Nanobody substitutions against the putative phosphinothricin acetyltransferase YwnH

This site on YwnH poses a problem of mixed chemistry. A helix presents small hydrophobic side chains among charged ones, and the neighbouring loops expose carboxylates and backbone groups. A binder has to cover the nonpolar surface without burying polar atoms unpaired.

Target sequence: MDKIIIRPMTPEDWGAVSRIYVEGIATEYATFQTECPPYTAWDASHTKECRLVILSGGVLAGWCALHRVDPRWCYRGVAEVSIYVGEQFRGHGLGFRLLSALCAAAEKAGYWTLQSTVLQDNVASRALHTKCGFRLVGRRERIARDCHGRWLDTYLMERRAAADEPEGFKKL

Starting nanobody: QLQLVESGGGLVQAGGSMRLSCAASGSLGTYVVGWHRQAPGKQRELVAAVSGDVTKYDDSVKGRFTISRDNTKNTVYLQMNSLKVEDTAVYYCARPSKRKPGSSYWGQGTQVTVSS

Structure prediction before any mutation:
């Protein structure tokens, strides 16, 4: 039985994290990403808190992080989820465990709303988010245009913390 | 639209080496580029991918295959060493062009056959 550990991401994890990220982009699991950025760019674009990795049998199997959706102060408690699970680790409930841990960590950090933008054909991602308590806010028709000129729909999904002021509210 | 053309496949004896090329009609930049393969009766699987300095290999080829790119030639290579019969497949290169729907550019594929 493989031991499962969820812990904070460290800079030393970037090698494994970036390899999973590249895999996700190459297999079309990521939303609109076409490149894996260098660590410095990734680090600057994600919140310092709520960076988690999940290990299976000592092997880094997945990662998640948050980024702010709006710079205005009134939206400071709203963040968007990035979550990736390595292809060889999918189908074993690791995504659910990781996203559940992220939701708990986000509330502890004061985030009152998590958002996720899911491409219309990404059924697995929609199912994962639903299982973790995200509700479907709506289908955004032809909101994005890819480099081939095709219009893409997305589903906007949200999870609102049950408490109006989550545990870490004052920290934001 | 971007076109990808694979070449370099063929017949090779087990233990041998082969280099595949994927020539692009436009810039590959720092986009993720992947080599995939599909063996008879199996689903297509990712073999190796590269984005900037980051590379990812399937465990079955790690240490034997090397992905690289030459942006001056808009070409991605797959150097395959210590080939095994189970490496027999059609090899495709792909570059995602923005996520779903139908956004990846795929090549036509090149056959690699490893004889024992």

All structures and binding effects were computed with a model, and none was measured. Numbering is sequential along each chain and follows no antibody scheme. Every substitution was in the binder, made on the current lead, which at first was the starting design.

1. Y to D at position 105, in CDR3, lowered predicted affinity. The tyrosine had only grazed target C147, and the variant could not be placed reliably. Losing an aromatic ring or adding a charge near an acidic site may have been responsible.

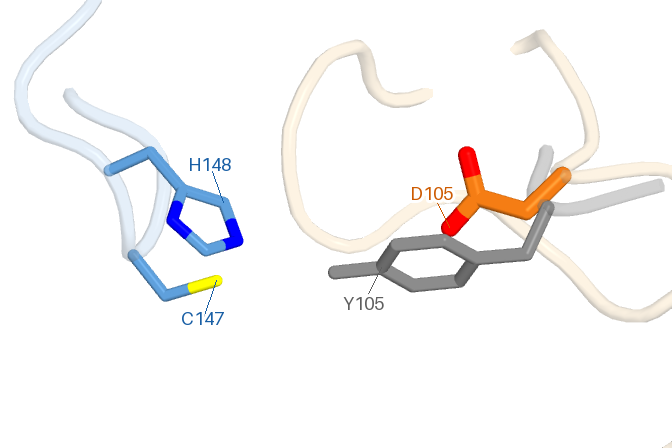
Y to D at position 105 near target C147 and H148, with the old side chain gray, the new one orange and target residues blue. In every panel, a dashed line is a polar contact in that particular model; the text follows the consensus of the predictions, so the two can differ.

2. K to G at position 98 with R to A at position 99 underperformed in silico. Of these CDR3 residues, K98 had brushed target T34 and R99 had no consistent partner. The variant lacked a dependable pose, and the contacts did not explain the loss.

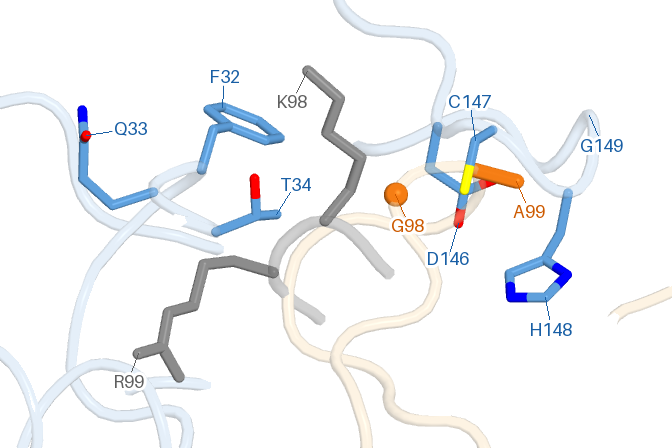
K to G at position 98 and R to A at position 99, overlaid on the earlier pose near target F32, T34 and D146.

3. S to L at position 51 and V to E at position 54 together weakened the modelled interaction. In CDR2, S51 had hydrogen-bonded to the backbone of target C36, while V54 lay against S18, R19 and V22 of the target helix. No clear pose emerged. Leucine's side chain cannot make that bond and glutamate is costly to bury, so either could have hurt.

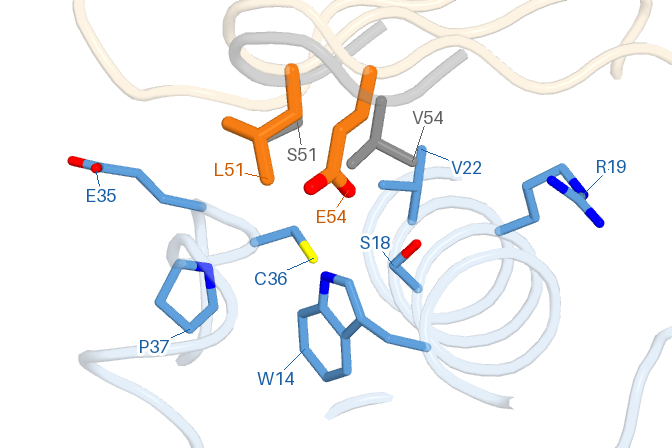
S to L at position 51 and V to E at position 54, overlaid on the earlier pose near target S18, R19, V22 and C36.

4. R to A at position 99 with S to F at position 103 gave a poorer predicted binder. R99 had no regular contact, and S103, also in CDR3, had only skimmed target D146. The variant's placement was uncertain, and the two effects could not be separated.

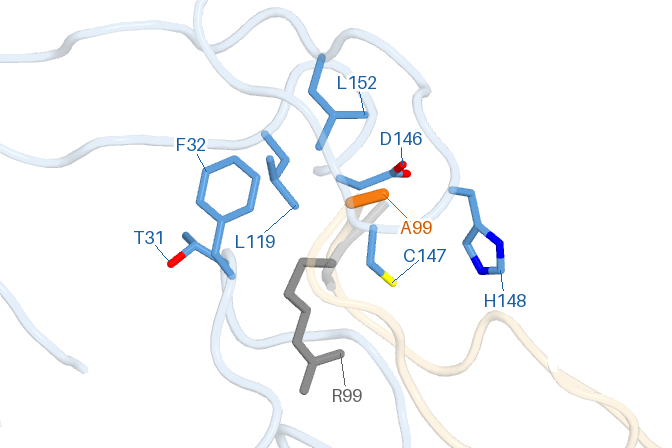
R to A at position 99, overlaid on the earlier pose near target F32, D146 and C147.

5. With A to S at position 49, the nanobody was predicted to bind more weakly. This CDR2 alanine had lightly touched target V22 and A26. The serine variant had no trustworthy pose, but those nonpolar side chains would probably offer a hydroxyl nothing in exchange for lost water.

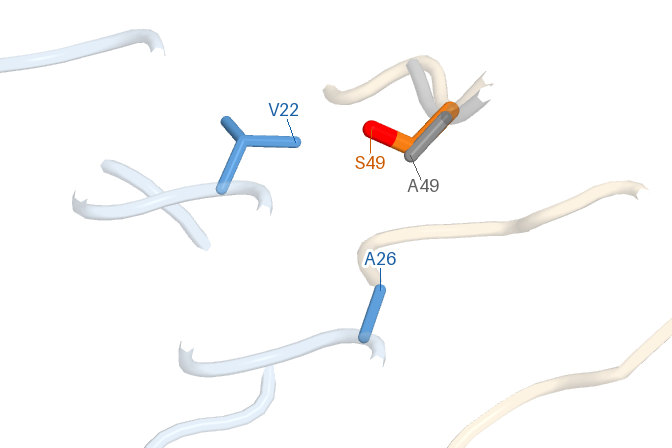
A to S at position 49, overlaid on the earlier pose beside target V22 and A26.

6. S to A at position 51 underperformed in silico. Alanine lacks the hydroxyl that had bonded to the backbone of target C36. Although the new geometry was unresolved, a loss from so small a change suggested that this hydrogen bond mattered.

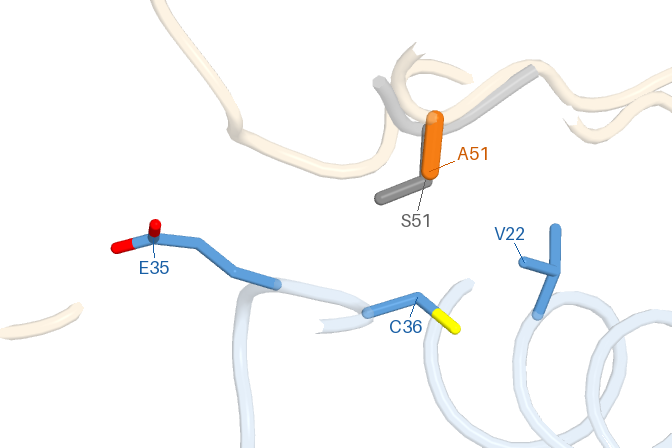
S to A at position 51 beside target V22, E35 and C36.

7. K to G at position 98, this time alone, raised predicted affinity and became the current lead. The lysine's faint contact with target T34 disappeared, and glycine made no lasting one, so contacts did not explain the gain. Added loop flexibility may have helped. The result also pointed to alanine at 99 as the liability in trial 2.

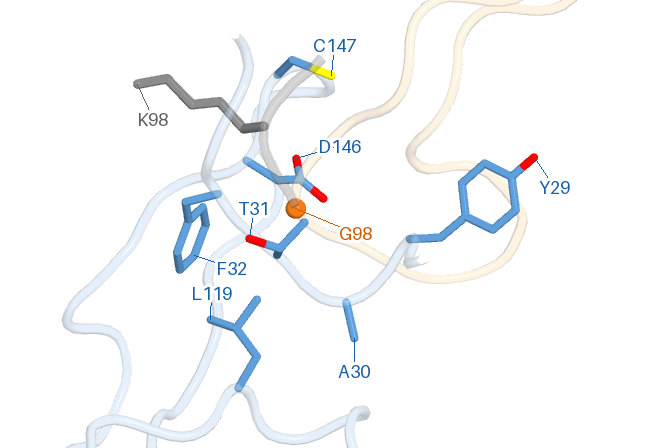
K to G at position 98, shown with target T31, F32, L119 and D146.

8. A to V at position 49 with K to R at position 100 made the modelled interaction much weaker. A49 had sat at the edge of target V22 and A26, and K100 in CDR3 had just reached target D121. Valine may have crowded the helix, but there was no reliable pose, and the arginine could also have contributed.

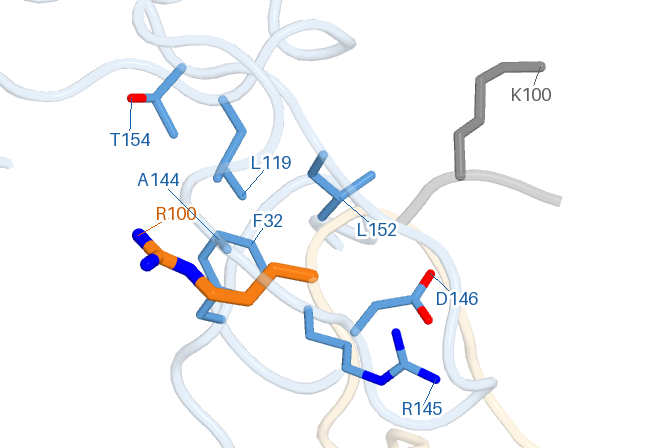
K to R at position 100, overlaid on the earlier pose near target A144, R145, D146 and L152.

9. After S to L at position 51 alone, predicted affinity fell sharply. The serine's bond to the backbone of target C36 was no longer possible, and no convincing pose was found. Since both alanine and leucine had lost ground here, the hydroxyl seemed important, with leucine's bulk perhaps an added penalty.

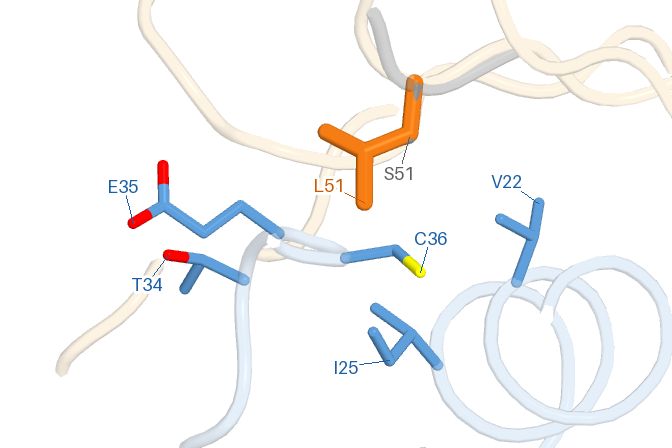
S to L at position 51, overlaid on the earlier pose near target V22, I25 and C36.

10. R to H at position 95 left predicted affinity essentially unchanged. Neither side chain at this CDR3 position engaged the target consistently, although the binder's pose shifted. The current lead kept its arginine.

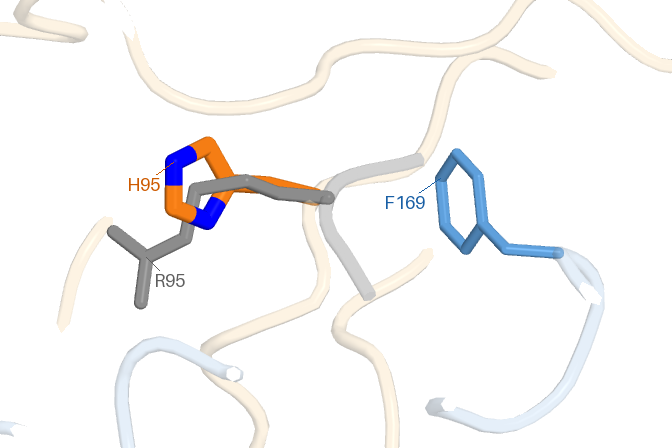
R to H at position 95, with the old binder overlaid on the new pose and target F169 drawn.

11. A to N at position 49 produced a far poorer predicted binder. It replaced a methyl group near target V22 and A26 with a larger, polar amide, and the complex could not be modelled with confidence. Together with the serine and valine variants, this suggested a space with little room beyond alanine.

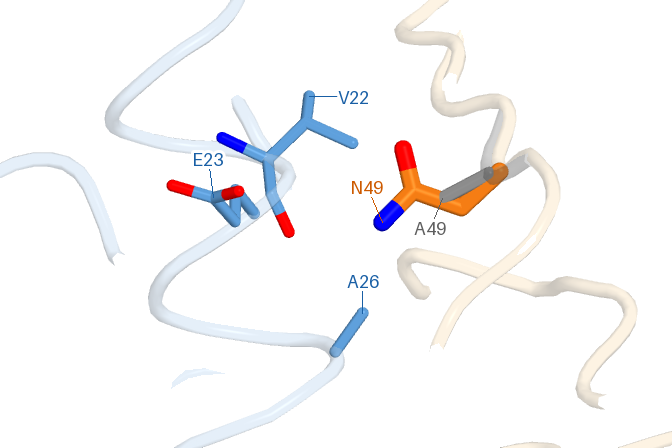
A to N at position 49, overlaid on the earlier pose beside target V22, E23 and A26.

12. P to W at position 96 underperformed by a wide margin in silico. The proline had made glancing contact with target I25, and the variant had no settled pose. The indole may have been too large, or CDR3 may have depended on proline's backbone restraint.

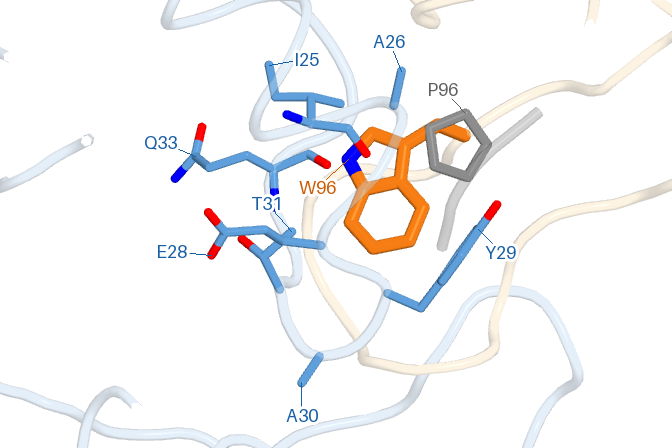
P to W at position 96, overlaid on the earlier pose near target I25, A26 and E28.

13. With K to V at position 56 and K to P at position 100, the design was predicted to bind more tightly, and both were carried forward. In CDR2, K56 had lain against target R19 and formed a salt bridge with E23. Valine gave up that bridge and rested on R19 and V22. At 100, a marginal contact with target D121 gave way to proline packing against A144, R145, D146 and L152. Binder V32 and S51 also gained contact with target V22, and binder S103 with target D146. Closer packing plausibly outweighed the lost ion pair, though neither substitution was tested alone.

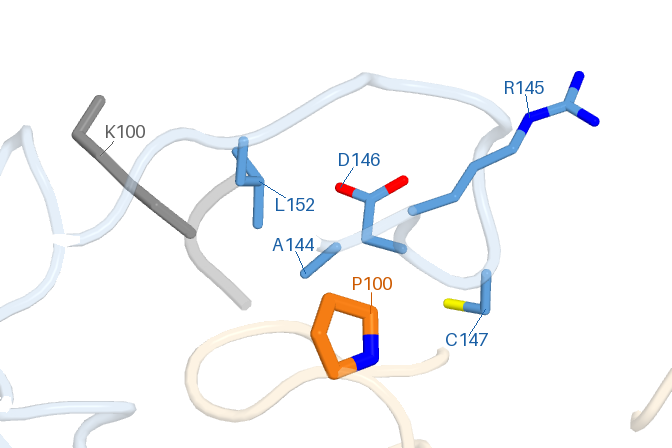
K to P at position 100 near target A144, R145, D146 and L152, with the old binder overlaid on the new pose.

14. R to G at position 99 outperformed the current lead in silico and was kept. Arginine had brushed target R145, D146 and C147, while glycine lay loosely near E28, T31, L119, D146 and L152. The clearer gains were elsewhere in CDR3: P96 packed against target I25, S97 formed a backbone-to-backbone hydrogen bond with target C147 in place of packing, and the G102 backbone bonded to target E28. Binder L46 lost contact with target E23, and binder P100 with target R145. Because the earlier variants with alanine here had fared worse, glycine's backbone freedom seemed a likelier cause than removal of the charge.

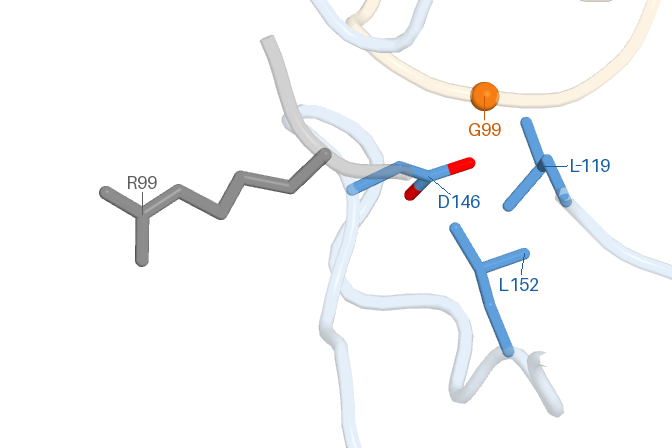
R to G at position 99 near target L119, D146 and L152, with the old binder overlaid on the new pose.

15. T to G at position 30 made no appreciable difference to the modelled interaction and was not adopted. This CDR1 threonine had packed against and hydrogen-bonded to target E35, whereas glycine only grazed T34 and E35. That bond apparently added little, perhaps because water could replace it.

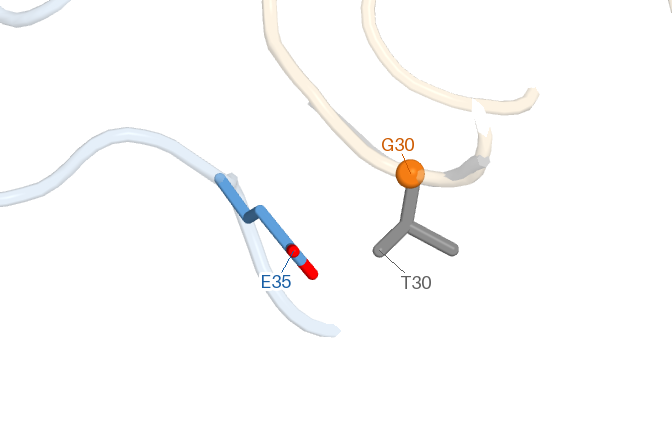
T to G at position 30 beside target E35.

16. S to F at position 103 caused a large fall in predicted affinity. In the current lead, the serine hydrogen-bonded to target E28 and, through its backbone, to H148. The variant could not be positioned reliably. Phenylalanine removed the hydroxyl and probably fitted poorly in this polar turn, which may also have contributed in trial 4.

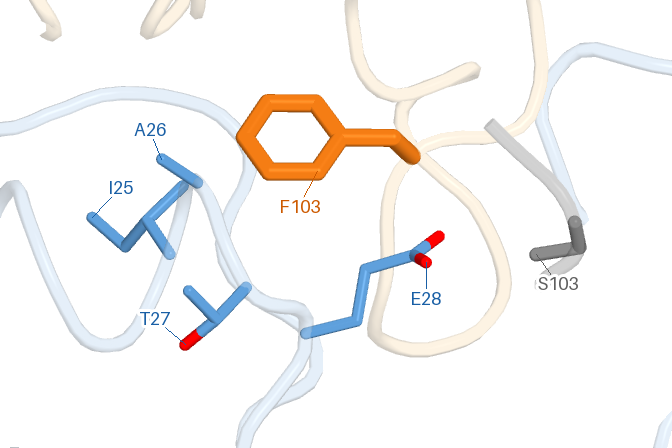
S to F at position 103, overlaid on the earlier pose near target I25, A26, T27 and E28.

The best design overall came from trial 14 and carried K to V at position 56, K to G at position 98, R to G at position 99 and K to P at position 100. It was a far better predicted binder than the start, with moderate confidence in its modelled interface.

Final sequence: QLQLVESGGGLVQAGGSMRLSCAASGSLGTYVVGWHRQAPGKQRELVAAVSGDVTVYDDSVKGRFTISRDNTKNTVYLQMNSLKVEDTAVYYCARPSGGPPGSSYWGQGTQVTVSS

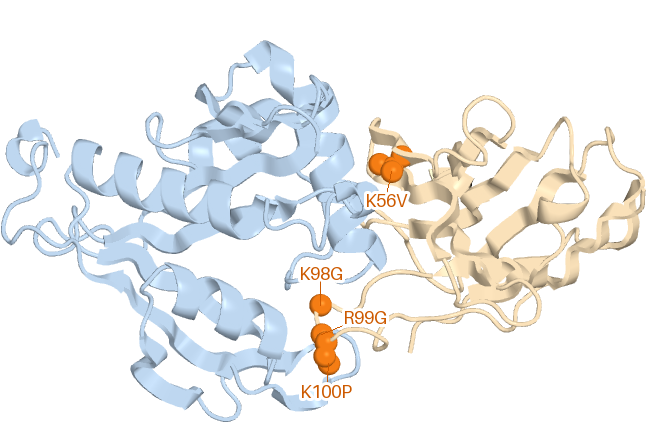
The final complex, with the target pale blue, the binder pale orange and side chains that differ from the start as orange spheres.

Against the target helix, the predictions favor compact nonpolar side chains. Binder V32, L46, V54, V56 and P96 covered the surface around target V22, I25 and A26, and alanine was the best residue tried at 49. Against the target loops, they favor small hydroxyl side chains and backbone hydrogen bonds. Binder S51 bonded to the backbone of target C36, binder S103 and S104 to target E28, and the backbones of binder V32 and S97 to target T34 and C147, respectively. They also favor keeping binder Y105 beside target C147 and H148, glycines at 98 and 99, and proline at 100 in combination with valine at 56. They argue against enlarging 49, removing the hydroxyl at 51, placing large aromatics at 96 or 103, and putting aspartate at 105.